Biochemist: The target is a PqqD family protein from Chloroflexota.

Target sequence: MSQRPRREPDYCLEVIDNELLLFHPARTQILYCNETASLIWQLCDGQRSSEEITALLAAAFPQAAETIAADVAATLQQFMQQGAIEWV

Starting binder: NNNNKLSPKKLRKAERALELFLKIFQDITEEAVEEAGGAHAEEILAEGARQKRLFTKQFYEIVDAQQ

Structural biologist: However plausible, the structures and binding effects here are predictions, not measurements.

Biochemist: The first design puts A14V into the binder's first helix. What happens?

Structural biologist: It ranks about the same as the start, which remains the current lead. The starting binder cannot be placed reliably on the target, so I have no contacts for its alanine. The valine does rest against target I16, a reasonable pairing of two branched hydrophobic side chains, but the contact brings no clear gain.

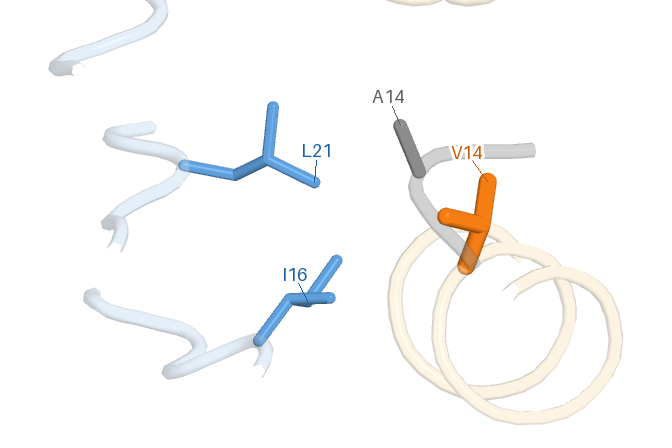
Binder mutation A14V with target I16 and L21, showing the old side chain in gray, the new one in orange and target residues in blue. Each close-up shows one of several predicted models, with close polar atoms joined by dashes; the discussion ignores those that don't recur across predictions.

Biochemist: What about F21H/F59I, one mutation in each binder helix?

Structural biologist: The pair is predicted to weaken binding. One phenylalanine becomes a smaller, more polar ring and the other a branched aliphatic chain. Lost hydrophobic surface could be the cause, but neither design has a dependable binding geometry, and I can't divide the effect between the two mutations.

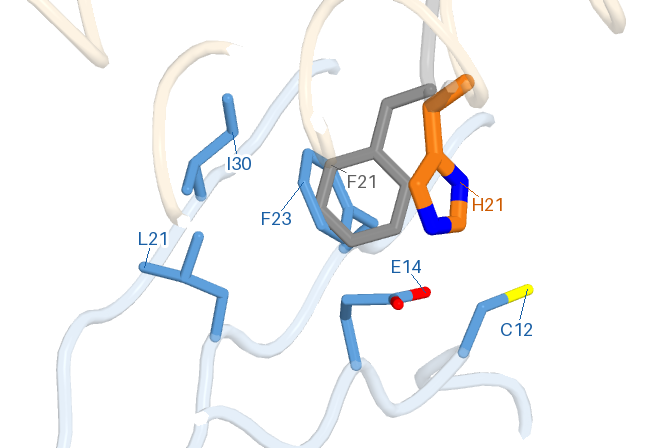
The binder's F21H mutation, with target C12, E14, L21, F23 and I30.

Biochemist: How does I28M fare, in the binder's first helix?

Structural biologist: Predicted binding is essentially unchanged, so we keep isoleucine. Methionine is more flexible and unbranched, but similar in size and still hydrophobic, which may be why it is tolerated. The contacts are uncertain for both.

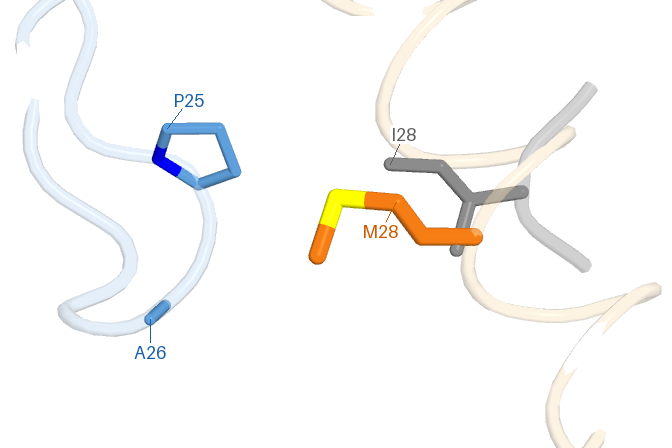
Binder mutation I28M, with target P25 and A26.

Biochemist: And F55Y, in the binder's second helix?

Structural biologist: That design ranks worse than the current lead. Tyrosine keeps the ring and adds a hydroxyl, which needs extra room and, if buried, a hydrogen-bond partner. Either demand might be the trouble, though the placement is too doubtful to tell.

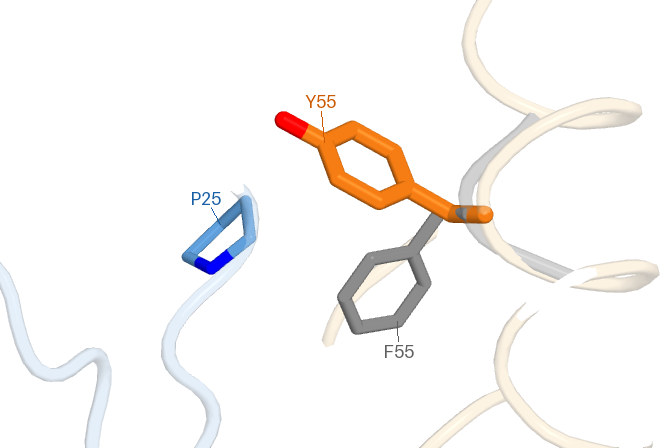
F55Y with target P25, the old binder superimposed on the new pose.

Biochemist: What does F55W do at the same position?

Structural biologist: It is also predicted to bind more weakly, again without a trustworthy arrangement on the target. Tryptophan and tyrosine are both larger than phenylalanine, so one reading is that binder position 55 has no room for added bulk.

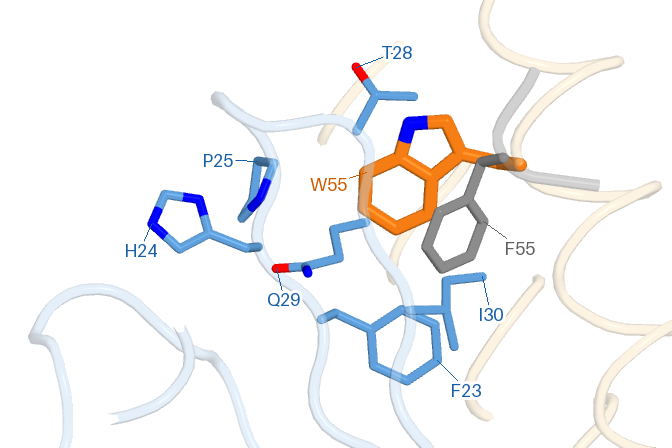
Binder mutation F55W, with target F23, H24, P25, T28, Q29 and I30.

Biochemist: Suppose the binder carries N3K/F21M.

Structural biologist: By the model, it is less likely to bind. N3K adds a positive charge to the loop near the binder's N-terminus, while F21M replaces a flat, rigid ring with a flexible chain. No reliable contacts explain the drop, and this design alone doesn't say which mutation is responsible.

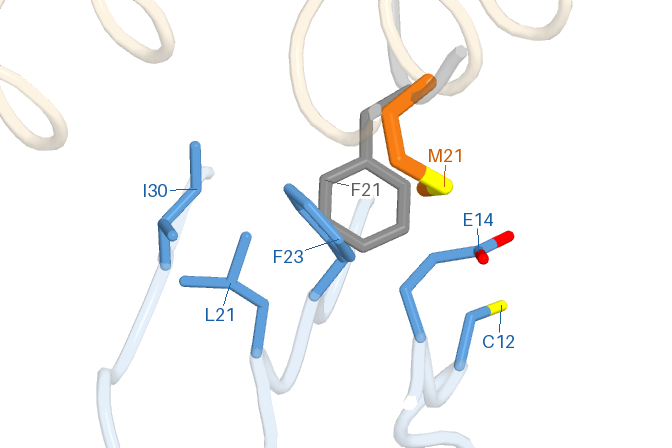
The binder's F21M mutation, with target C12, E14, L21, F23 and I30.

Biochemist: How about N3T/F59V?

Structural biologist: Together they are predicted to impair binding. The binder's loop residue stays small and polar, whereas position 59 loses much of its hydrophobic side chain. I suspect the latter, since both designs that shrink F59 fall behind. But each carries a second mutation, and neither gives a clear picture of the interface.

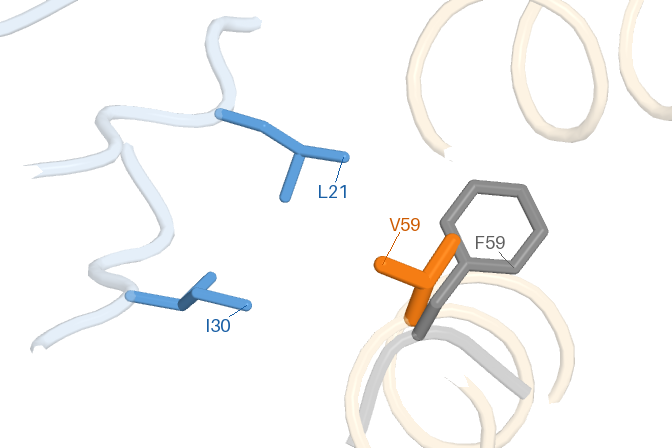
F59V with target L21 and I30, the old binder overlaid on the new pose.

Biochemist: What is the effect of A17D, in the binder's first helix?

Structural biologist: It ranks worse. Aspartate puts a negative charge where there was only a methyl group, and it is less favorable in a helix than alanine. With the docking unresolved, I can't tell whether the cost arises at the interface or within the binder.

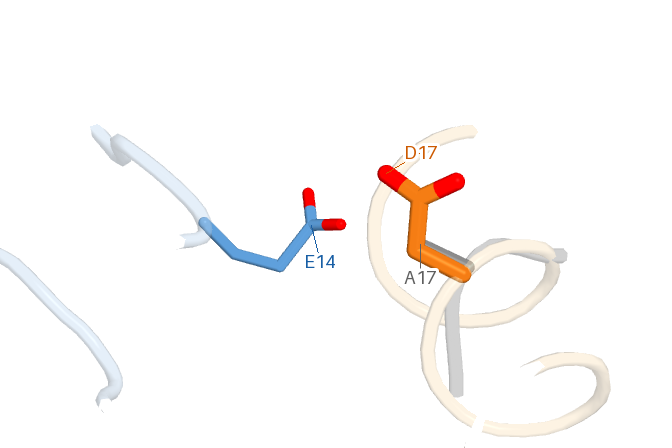
A17D with target E14, the old binder aligned to the new pose.

Biochemist: And F21I on its own?

Structural biologist: Weaker binding is predicted, and here the loss belongs to binder position 21 alone. Isoleucine is strongly hydrophobic, so that property by itself seems insufficient. Although the contacts remain uncertain, the histidine, methionine and isoleucine designs all fit a preference for phenylalanine's broad, nonpolar ring.

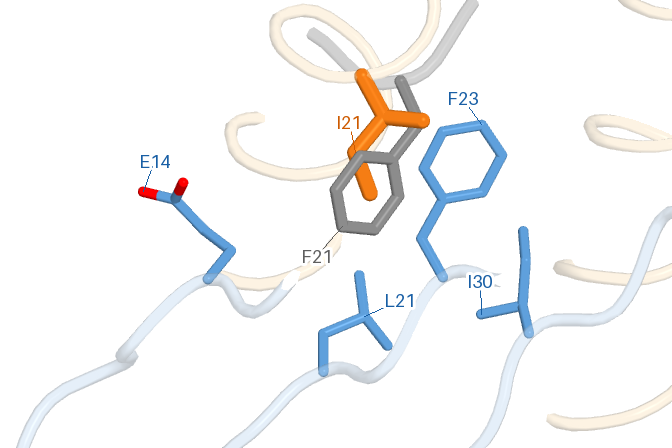
Binder mutation F21I, with target E14, L21, F23 and I30.

Biochemist: Where does Q58M land, in the binder's second helix?

Structural biologist: It ranks roughly level with the current lead and isn't carried forward. Methionine has a similar reach to glutamine but lacks the hydrogen-bonding amide. Since neither version settles convincingly on the target, the tie says little about what that amide does in a well-formed interface.

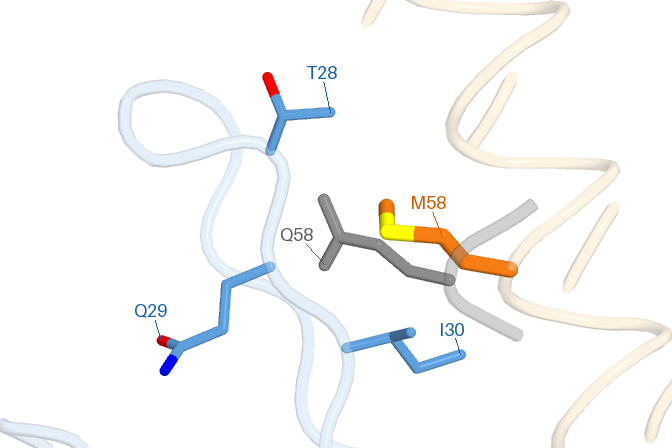
Binder mutation Q58M, with target T28, Q29 and I30.

Biochemist: What happens with the combination F21I/F55W?

Structural biologist: It is predicted to weaken binding, as each mutation does separately. Shrinking one side chain can sometimes make room for enlarging another, but there is no sign of such compensation, and no firm geometry to inspect.

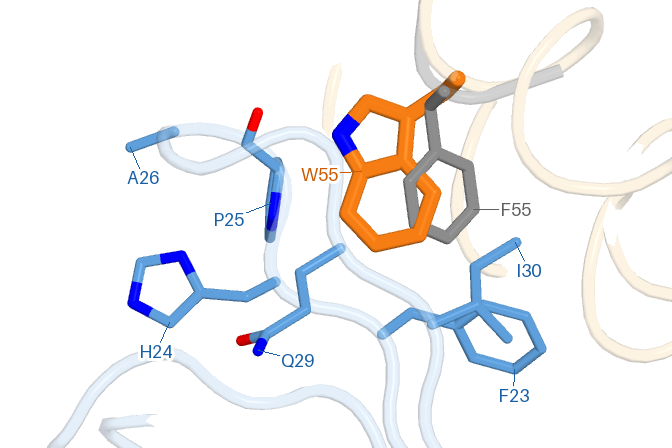
F55W with target F23, H24, P25, A26, Q29 and I30, the old binder superimposed on the new pose.

Biochemist: How does the binder respond to A17R?

Structural biologist: The model makes it less likely to bind. Arginine is positive and comfortable in helices, yet it loses ground just as aspartate does. The simplest inference, lacking dependable contacts, is that binder position 17 prefers something small and uncharged. The start is still the current lead.

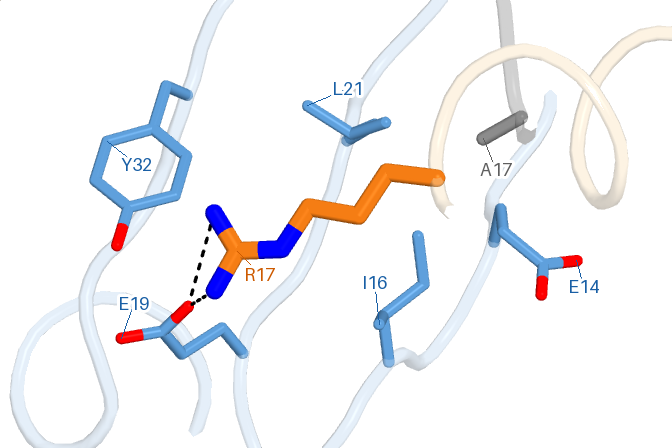
Binder mutation A17R, with target E14, I16, E19, L21 and Y32.

Biochemist: What about F55L?

Structural biologist: It is predicted to bind far more tightly and becomes the current lead. Where the phenylalanine version has no well-defined placement, this one does, with binder L55 nestled against target F23, T28, Q29 and I30. These strand residues offer an aromatic ring, an aliphatic side chain and the carbon portions of two polar residues, a suitable surface for leucine.

Leucine ranks above phenylalanine here, and phenylalanine above tyrosine and tryptophan. That order suggests a site suited to a medium-sized hydrophobic group, where a rigid ring may keep the helix from seating.

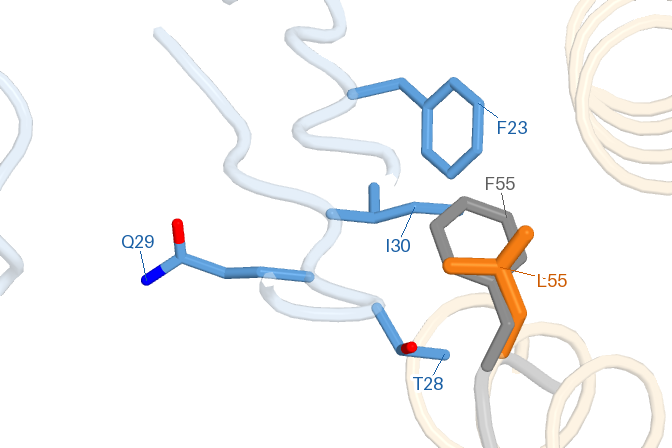
Binder mutation F55L, with target F23, T28, Q29 and I30.

Biochemist: With F55L in place, what does F21L do?

Structural biologist: It ranks far worse, so phenylalanine stays. In the current lead, binder F21 lies against target E14, L21, F23 and I30, bridging residues from separate strands. With leucine, the binder no longer has a reliable position on the target. The ring probably covers a patch that smaller side chains can't fill, consistent with every other replacement there. The same substitution thus has opposite predicted effects at two binder positions, even though both touch target F23 and I30.

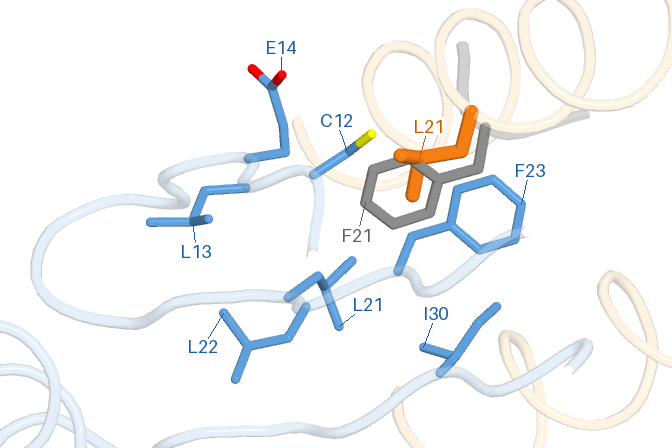
Binder mutation F21L, with target residues including C12, E14, L21, F23 and I30.

Biochemist: And N3K, added alone to the current lead?

Structural biologist: It makes no real difference to predicted binding and isn't kept. Binder N3 only grazes target E19, and the lysine forms no lasting contact with the target. An opposite charge nearby doesn't guarantee a salt bridge, particularly from a loop that may be mobile. This also points toward F21M as the liability in N3K/F21M, though the background differs.

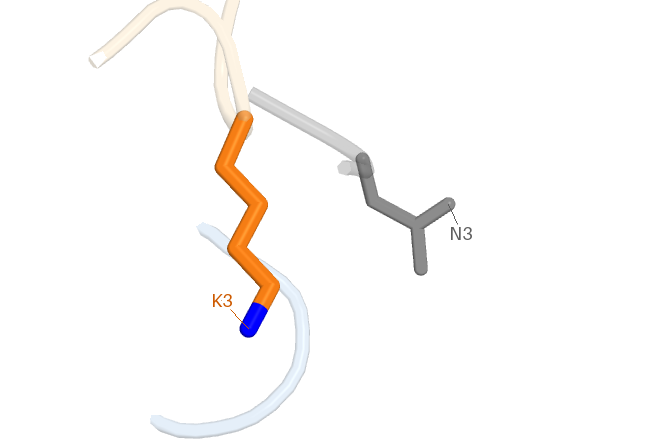
N3K, with the old binder overlaid on the new pose and no target residue near enough to be drawn.

Biochemist: How does L20K/Q51R compare, with one mutation in each binder helix?

Structural biologist: The pair is predicted to strengthen binding, and both mutations join the current lead. Binder L20 leans on target E14; K20 preserves that contact and adds a salt bridge to it. Lysine suits such a spot because its carbon chain can pack while its charged tip meets the carboxylate.

On the second helix, binder Q51 touches target T28 and hydrogen-bonds to it, and R51 does the same. The new salt bridge is therefore the more obvious explanation, but neither mutation appears alone, so the credit belongs to the pair.

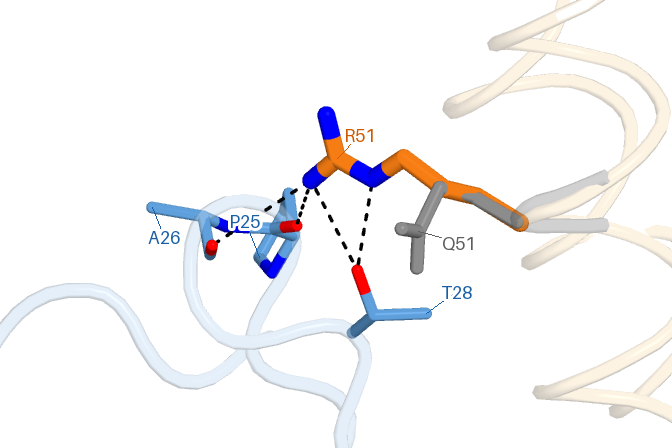
The binder's Q51R mutation, with target P25, A26 and T28.

Biochemist: What does F25L do, in the binder's first helix?

Structural biologist: It is predicted to improve binding and becomes the current lead. Binder F25 and L25 both sit against target F23, so the contacts don't explain the gain. Perhaps leucine fits more easily around a target ring that also has binder F21 and L55 against it.

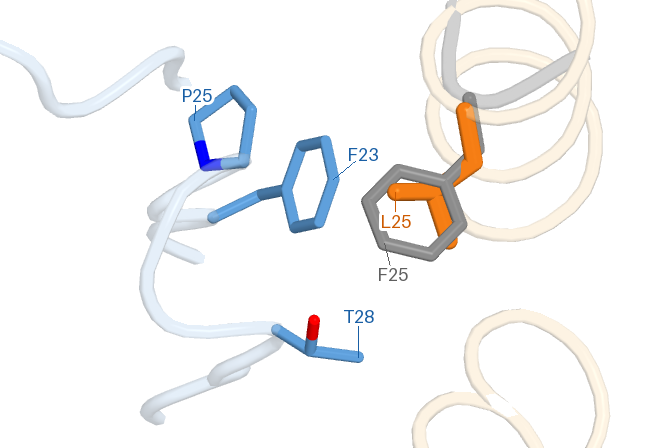
Binder mutation F25L, with target F23, P25 and T28.

Biochemist: Which design is best overall?

Structural biologist: The one carrying L20K/F25L/Q51R/F55L. It ranks far better than the start, and its interface is predicted with confidence.

Final binder: NNNNKLSPKKLRKAERALEKFLKILQDITEEAVEEAGGAHAEEILAEGARRKRLLTKQFYEIVDAQQ

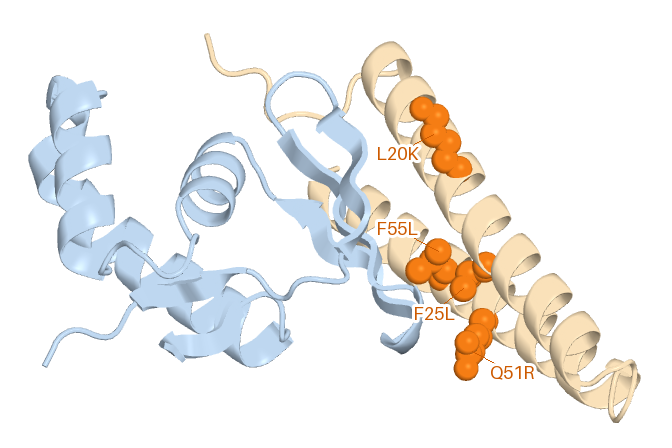
The whole final complex, with the target in pale blue, the binder in pale orange and side chains that differ from the start as orange spheres.

Biochemist: So what does this target want from a binder?

Structural biologist: The predictions favor two helices covering the hydrophobic strand surface around target L21, F23 and I30, with side chains matched in size and shape. The strongest evidence is for phenylalanine at binder position 21 and leucine at 55, and leucine is also preferred to phenylalanine at 25. Around them, binder I24 meets target F23, I28 meets target P25, F59 covers target L21 and I30, and I62 reaches target I30, L31 and Y32. Those positions look suited to hydrophobic residues, though that rests mostly on the modelled contacts.

Beside this patch, the predictions favor positive side chains facing the target's acidic residues: binder K10, K13 and K20 form salt bridges with target E19, D17 and E14, respectively. Binder Q58 hydrogen-bonds to the backbone of target T28 and I30, though its amide isn't shown to be essential. Binder R51 and L54 rest against target T28, with the arginine's hydrogen bond no longer evident in the final complex.

The changes to avoid, by the model, are an aromatic ring at binder position 55, loss of the phenylalanine at 21, and a larger, charged residue in place of A17, which sits against target E14. Shrinking binder F59 also looks unfavorable, although that evidence comes only from paired mutations.